# Side-chain changes in a minibinder against a GspE N-terminal domain protein

The target was the type II secretion system protein GspE N-terminal domain-containing protein from a Deltaproteobacteria bacterium.

Target sequence: MPSGAAARDPITPFDFAQFLLDREAIDAAQAAEIRRACEGERVPIGQLLMQSGMLSVRQIMHVLELQADAPTEKFGQLAVRCGYISMRQLEDGLGMQQRTRRHAIEVVSRMGLLRPDQLVELSVAYVALLELTLAT

Starting binder: SKEEAEELRRMLKIFEEKADEAQDILEFLISMAESKEAKKKLRKKKKRVSARFEKPFKKIRKEIKEEEEDD

Computed backbone of the complex, before any changes:
């Protein structure tokens, strides 16, 4: 409903793909493709915790069995409840997971959706928006 | 309360994810930059942006600890 709006636009996009969509640099199908590519490349938290030595394969299998009986509970929360990891270790693992995620900017660049100068300009603008959002 | 602390933890997670995203975007732009001058400018910006998130994160962690102690 953009017609008639004069003073304000939403300034807190959900992610980079939404930011580009709001700026009409991409369309909705492209935004969906970017999001799907980022999500499909995320390493599962149990795998990261195992690779870091925080969980054994046996412990992972036990947590998965518990999760099958309580499907609304997250893997990491169950692992903490079992005493296999601390909350701090879970937080560390989630940070590692975020760092291994394919980034939307890399996906956008690989898809060739934007000229390099547009990509730089919009990426810097997005970072500035994030700074503003988090300055509260 | 435990519920308030959990909500703050969810908020902190969102903030940490967005701060990481900002850092990753800037690192990607540094890798793309062709000149030492552009890379240096972007590295300075990356450092400034990282420093800007430190105080809000510290405040939220303190509030989480305080809410847990109320219970």
């Amino acid at each position: 409903m953009p017609s008639g709006a004069a003073a304000r636009d939403p300034i807190t996009p959900f992610d980079f793909a939404q930011f580009l969509l709001d700026r009409e640099a991409i369309d909705a199908a492209q935004a969906a493709e970017i999001r799907r590519a980022c999500e499909g490349e995320r390493v599962p938290i149990g795998q990261l915790l195992m690779q870091s030595g925080m969980l054994s394969v046996r412990q992972i299998m036990h947590v998965l069995e518990l999760q099958a009986d309580a499907p609304t509970e997250k893997f990491g929360q169950l692992a903490v409840r079992c005493g296999y990891i601390s909350m701090r270790q879970l937080e560390d693992g989630l940070g590692m997971q975020q760092r291994t995620r394919r980034h939307a900017i890399e996906v956008v660049s690989r898809m060739g959706l934007l000229r390099p100068d547009q990509l730089v300009e919009l990426s810097v603008a997005y970072v500035a928006l994030l700074e503003l959002t988090l300055a509260t | 309360s435990k519920e308030e602390a959990e909500e703050l933890r969810r908020m902190l997670k969102i903030f940490e994810e967005k701060a990481d995203e900002a850092q990753d975007i800037l690192e990607f732009l540094i890798s793309m930059a062709e000149s030492k001058e552009a890379k240096k400018k972007l590295r300075k910006k990356k450092k400034r942006v990282s420093a800007r998130f430190e105080k809000p994160f510290k405040k939220i962690r303190k509030e989480i600890k305080e809410e847990e102690e109320d219970d």

All structures and binding effects described here were computed, and none were measured.

## 1. F15M, A19S, R52K

Together, F15M, A19S and R52K were predicted to be neutral, so the starting binder remained the parent sequence. In the binder's first helix, methionine took over the phenylalanine's packing against target L134, which position 19 only grazed before and after. In the second helix, lysine kept the arginine's salt bridge to target E131. Each new side chain apparently did the old one's job.

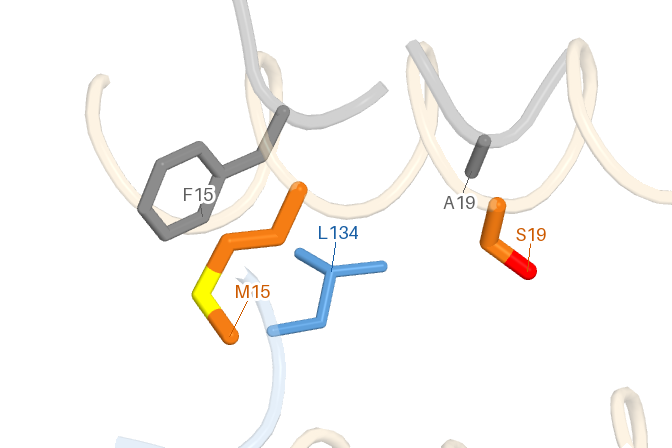
F15M and A19S beside target L134, with old side chains in gray, new ones in orange and target residues in blue. In every panel, a dashed line is a polar contact in that particular model; some don't hold up in repeat predictions, and the text doesn't count them.

## 2. E21A

The E21A mutant ranked lower and was dropped. The glutamate, in the first helix, had packed against target Y126 and hydrogen-bonded to it. Alanine lost both interactions and only brushed target R102 and L130. This position probably needed a side chain with enough reach and a polar tip to engage the tyrosine.

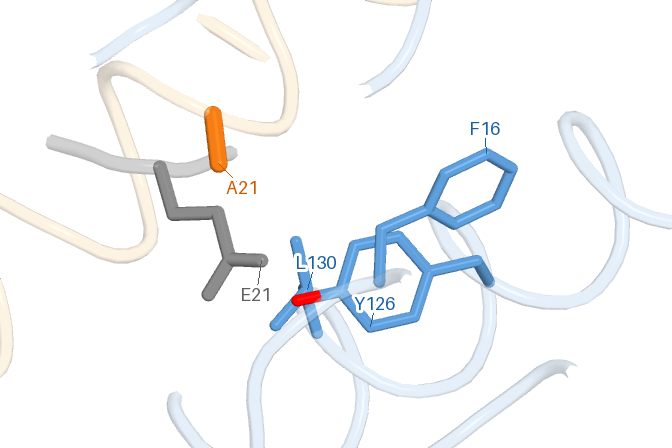
E21A with target F16, Y126 and L130.

## 3. E17N

With E17N, predicted binding was essentially unchanged, and the parent sequence stayed. The glutamate had rested against target Q98, whereas the shorter asparagine hardly reached Q98 or R99. Elsewhere, binder K45 settled against target V124. The Q98 contact seemed to matter little.

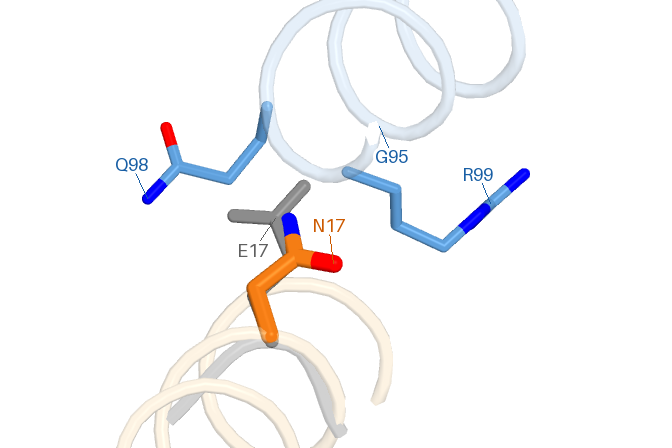
E17N near target G95, Q98 and R99, with the old binder overlaid on the new pose.

## 4. K18W, I25V, K45D

The mutant combining K18W, I25V and K45D was far inferior by the score and was discarded. Binder K18 had packed on target L130 and hydrogen-bonded to the backbone of target F14. Tryptophan gave up that bond while spreading over target P13, F14, L130, T133 and L134. Valine at 25 kept the isoleucine's partners, target I105, S123, Y126 and V127.

In the second helix, aspartate lost the light contacts of K45 with target V124 and E131. Its negative charge near E131 may have hurt, as may the lost hydrogen bond at 18, but the effects could not be separated.

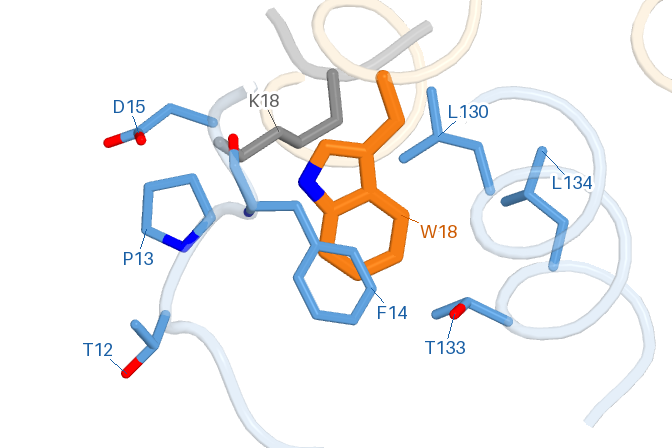
K18W with target T12, P13, F14, D15, L130, T133 and L134.

## 5. K13L, I25T, L26R

Predicted binding was sharply reduced by K13L, I25T and L26R, which were not kept. The complex could not be modelled reliably, so the new contacts were unknown. Binder K13 had made no lasting contact, but I25 and L26 had both covered target V127. Putting a hydroxyl and a charge against that hydrophobic surface was a plausible cause.

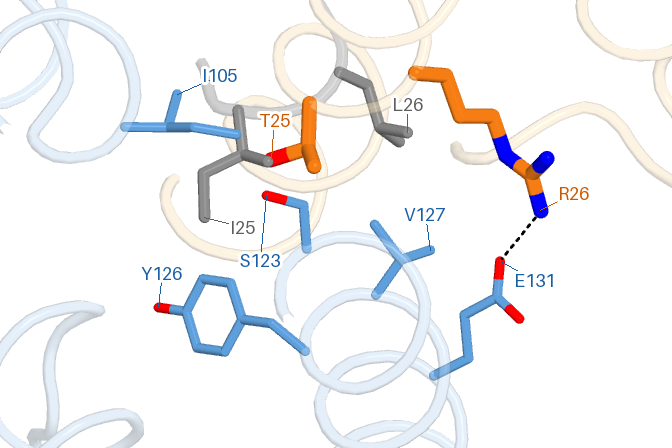
I25T and L26R with target I105, S123, Y126, V127 and E131.

## 6. A22G, F28Q, P56M

The combination of A22G, F28Q and P56M was predicted to be strongly deleterious and was set aside. Again, no trustworthy arrangement of the two chains emerged. In the parent sequence, A22 had sat on target V127, F28 had lain across target I105, E106 and S109, and P56 had skimmed target L134. Glycine removes a methyl group and tends to weaken helices, while glutamine lacks a broad aromatic face. Either could have contributed, as could the methionine.

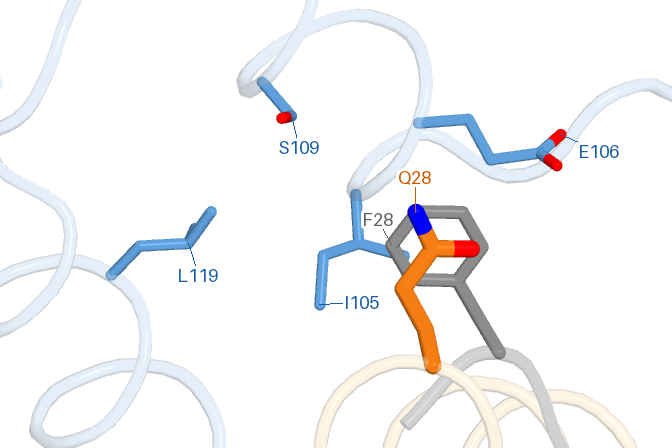
F28Q with target I105, E106, S109 and L119.

## 7. K18E, E21Y, L29M

The K18E, E21Y and L29M mutant ranked far lower, leaving the parent sequence in place. Its docking was too uncertain to yield contacts. Glutamate at 18 could not donate the lysine's hydrogen bond to the target F14 backbone, and tyrosine at 21 may have crowded target Y126. Methionine replaced a leucine that had fitted against target I105, V120 and S123. No single change could be blamed.

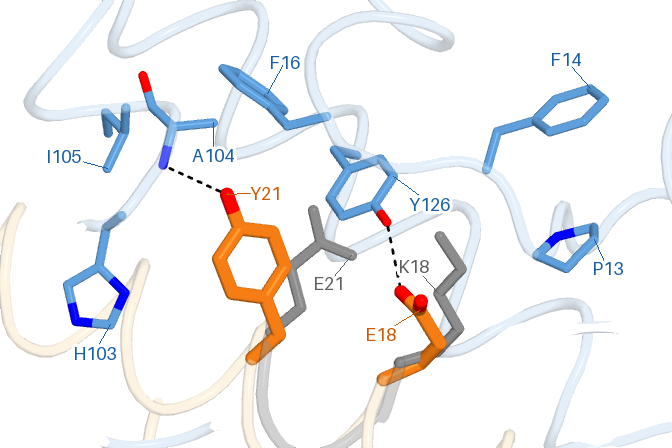
K18E and E21Y with target P13, F14, F16, H103, A104, I105 and Y126.

## 8. F15H

F15H was predicted to be beneficial, and this mutant became the parent sequence. Histidine packed on target L134 just as phenylalanine had, and neighbouring binder I14 gained a contact with target I11. A smaller, more polar ring may have suited this end of the interface, although the contacts did not fully explain the gain.

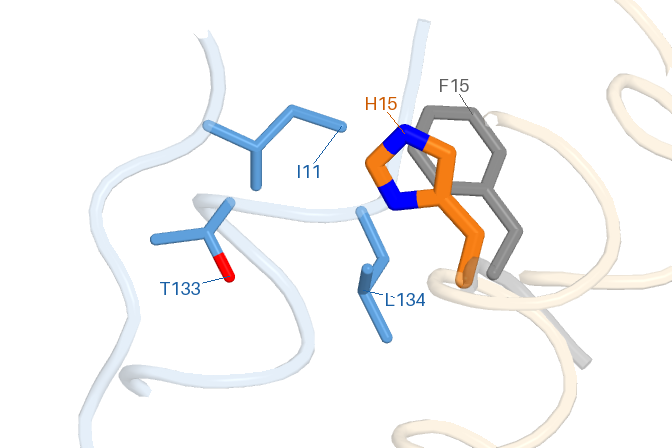
F15H near target I11, T133 and L134, with the old binder overlaid on the new pose.

## 9. R10H

R10H left predicted binding about the same and was not adopted. Neither residue at this first-helix position stayed in touch with the target. The hydrogen bond from binder K18 to the target F14 backbone disappeared without evident cost, suggesting that it was dispensable.

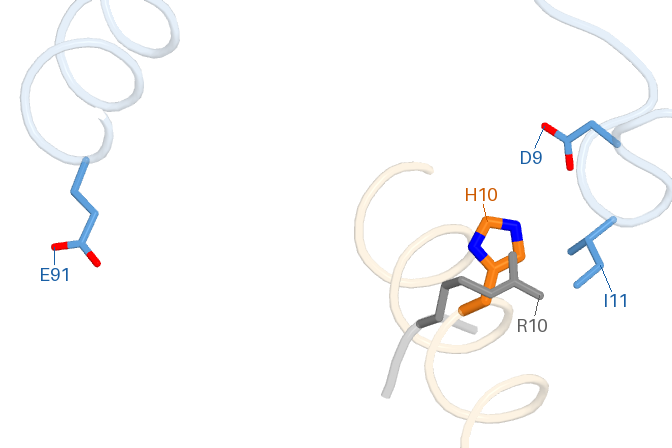
R10H with target D9, I11 and E91.

## 10. M11R, K18N, M32T

With M11R, K18N and M32T, the mutant was superior by the score, and all three changes entered the parent sequence. Asparagine at 18 still packed on target L130, but hydrogen-bonded to target T133 in place of the F14 backbone. Binder M11 had grazed target I11 and binder M32 had packed on target L119, whereas neither replacement held a contact. Binder K45 also came to rest on target V124.

A compact amide pairing with the threonine's hydroxyl was an attractive explanation, but K18N was not tested alone.

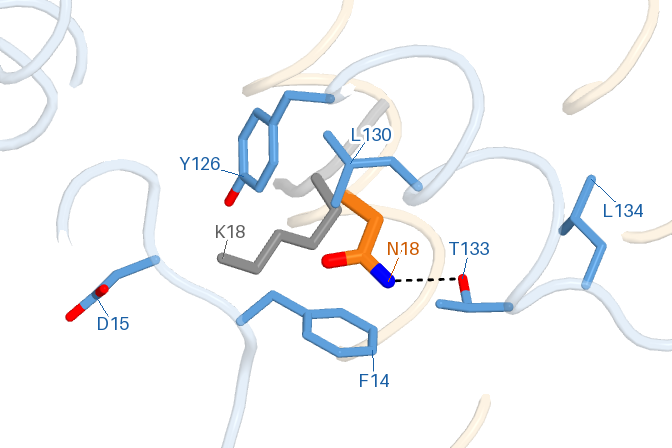
K18N with target F14, D15, Y126, L130, T133 and L134.

## 11. E21Q, R52F, P56A

The E21Q, R52F and P56A mutant ranked level with the parent sequence, which was retained. Glutamine kept the hydrogen bond to target Y126 and the packing on Y126 and L130, so a charge at 21 appeared unnecessary. Phenylalanine at 52 traded the salt bridge with target E131 for packing on E131 and L134, and alanine at 56 touched L134 as proline had.

Binder N18 lost its bond to target T133, while binder D24 bonded to target H103 and binder H15 reached target I11. Gains and losses may have cancelled.

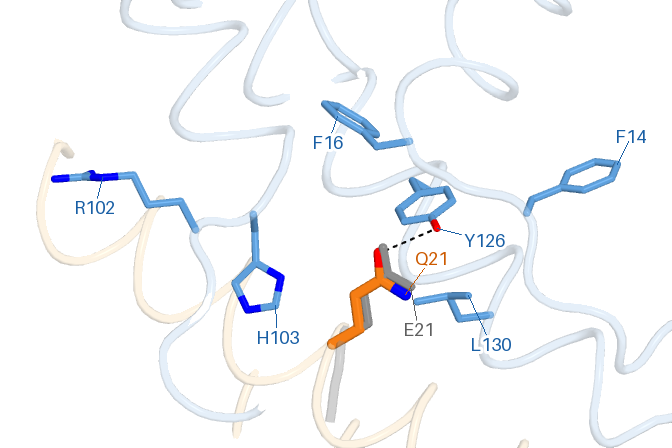
E21Q with target F14, F16, R102, H103, Y126 and L130.

## 12. E21Q, R52Q, F53Q

Combining E21Q with R52Q and F53Q greatly reduced predicted binding, and the changes were rejected. Q21 still hydrogen-bonded to target Y126, but Q52 scarcely reached target E131. Binder F53 had covered target L130, E131 and L134, while glutamine there met only L134.

The previous mutant had tolerated both E21Q and the loss of the salt bridge, which pointed toward F53Q. However, that mutant had gained a ring at 52, so the damage here may have come from weakening both second-helix positions at once.

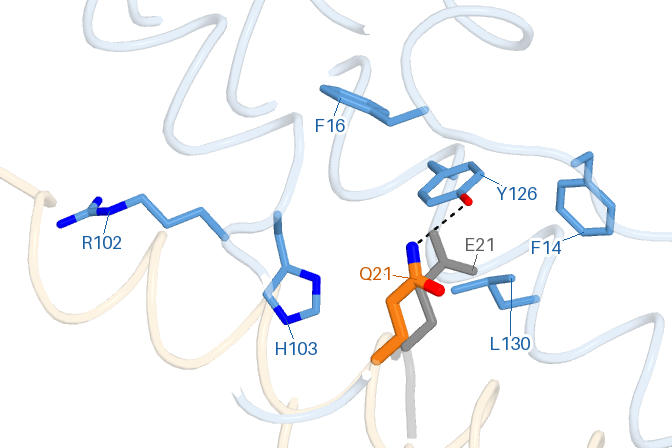
E21Q beside target F14, F16, R102, H103, Y126 and L130.

## 13. K36G

K36G was predicted to be neutral and was not carried forward. Position 36, at the start of the second helix, lay away from the target with either residue. The hydrogen bond between binder D24 and target H103 appeared here too, with no evident benefit.

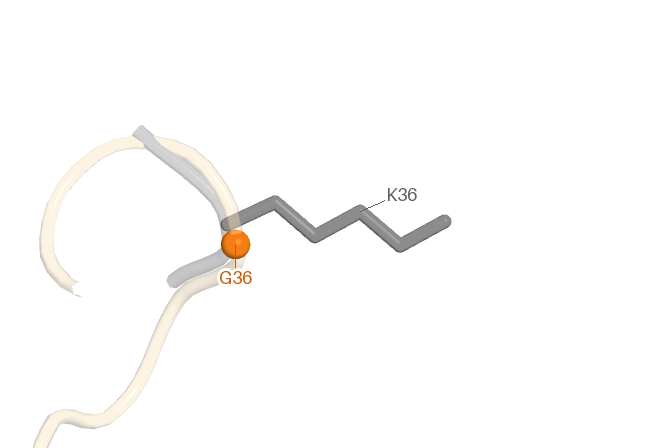
K36G, with the old binder overlaid on the new pose and no target residue close enough to draw.

## 14. I25V

On its own, I25V left predicted binding virtually unchanged, so the parent sequence kept isoleucine. Valine, shorter by a carbon, stayed on target Y126 and V127 and touched S123 instead of I105. Either branched hydrophobic residue seemed to fit. This made K18W or K45D the likelier culprit in mutant 4, although the parent sequence had since changed.

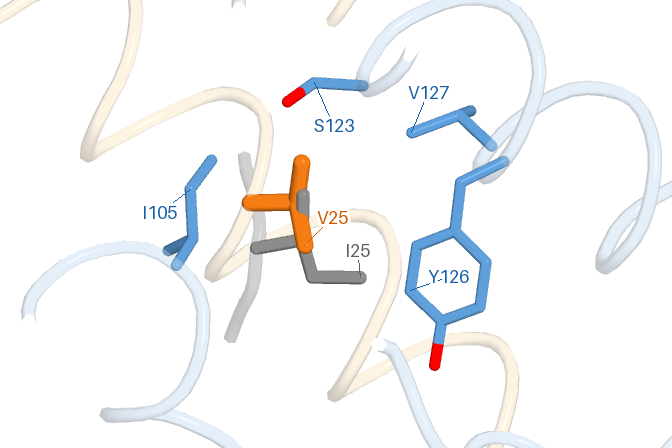
I25V with target I105, S123, Y126 and V127.

## 15. H15R, L29I, K45F

The H15R, L29I and K45F mutant was inferior by the score and was not kept. Arginine at 15 still packed on target L134, and phenylalanine at 45 added target V127 to the lysine's contact with V124. Isoleucine at 29 held target V120 and S123 but lost I105. Branching closer to the backbone may have spoiled the leucine's fit, though giving up the histidine favored in mutant 8 could also have mattered.

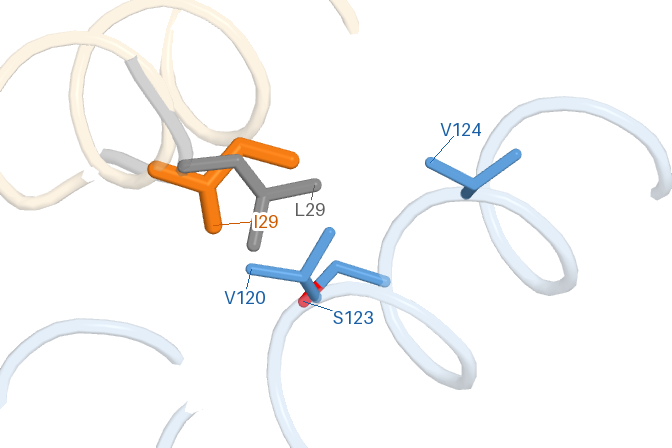
L29I near target V120, S123 and V124, with the old binder overlaid on the new pose.

## 16. A22S, D24T, I25V

Predicted binding improved with A22S, D24T and I25V, and this mutant became the parent sequence. Serine stayed against target V127 as alanine had, and valine again exchanged target I105 for S123. Threonine at 24 packed on target H103, where the aspartate had lacked a stable contact in the outgoing parent sequence. Binder E21 also gained a hydrogen bond to H103, and binder R52 added packing on target E131.

Because I25V alone had been neutral, the gain probably involved the other changes, perhaps through this closer engagement of H103.

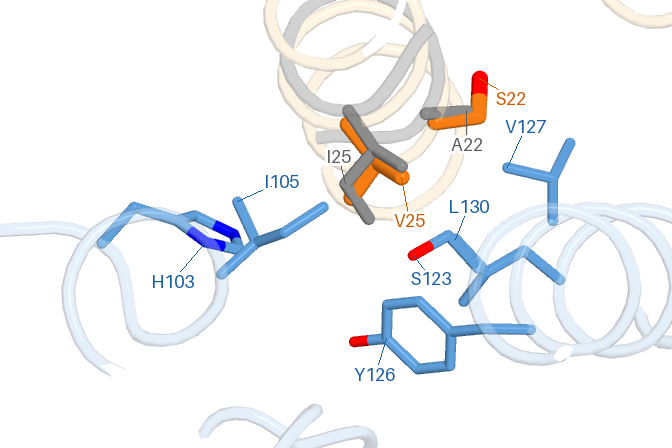
I25V and A22S with target H103, I105, S123, Y126, V127 and L130.

## 17. R10D, F28I, L29Y

R10D, F28I and L29Y were together predicted to be highly deleterious and were dropped. Position 10 remained clear of the target. Isoleucine at 28 lost the ring's contacts with target I105 and S109, touching H103 and E106 instead. Tyrosine at 29 kept the leucine's partners and added a hydrogen bond to target S123.

Elsewhere, binder S22, V25 and K45 came away from target V127, S123 and V124, respectively, while binder I14 and N18 made new contacts around target I11 to F14. The bulky tyrosine may have pushed the helix off its seat, with the missing ring at 28 adding to the loss.

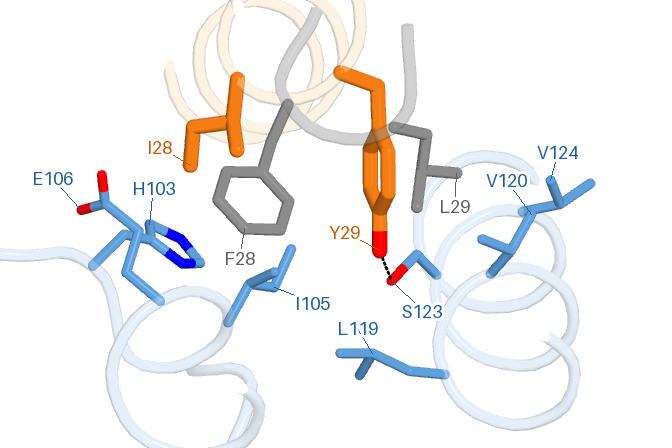
L29Y and F28I with target H103, I105, E106, L119, V120, S123 and V124.

## What the target wanted

Mutant 16 was the best design overall, carrying M11R, F15H, K18N, A22S, D24T, I25V and M32T. It ranked far higher than the starting binder, and its interface was modelled with confidence.

Final binder: SKEEAEELRRRLKIHEENADESQTVLEFLISTAESKEAKKKLRKKKKRVSARFEKPFKKIRKEIKEEEEDD

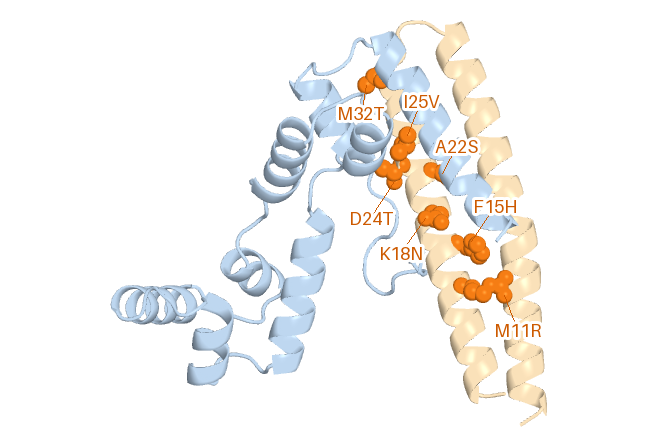
The whole final complex, with the target in pale blue, the binder in pale orange and side chains that differ from the start as orange spheres.

The predictions favored a hydrophobic core on the binder's first helix: valine or isoleucine at 25 and leucine at 26 over target V127, phenylalanine at 28 across target I105, E106 and S109, and leucine at 29 against target I105, V120 and S123. Alanine or serine fitted at 22. On the second helix, V49 met target V127 and E131, and F53 covered E131 and L134. Position 52 accepted arginine, lysine or phenylalanine beside E131.

Around that core, the predictions favored polar side chains that could also pack. Histidine at 15, against target L134, was the only change to help by itself. Glutamate or glutamine at 21 supplied the hydrogen bond to target Y126. Asparagine at 18, by target T133, and threonine at 24, by target H103, each arrived in an improved combination.

The predictions argued against trimming position 21 to alanine. With less certainty, since these changes came in groups, they disfavored polar or charged residues at 25 and 26, losing the rings at 28 or 53, replacing L29, tryptophan or glutamate at 18, and aspartate at 45. Extra contacts were no guarantee of better predicted binding: W18 and Y29 both added some, and both belonged to mutants that ranked far lower.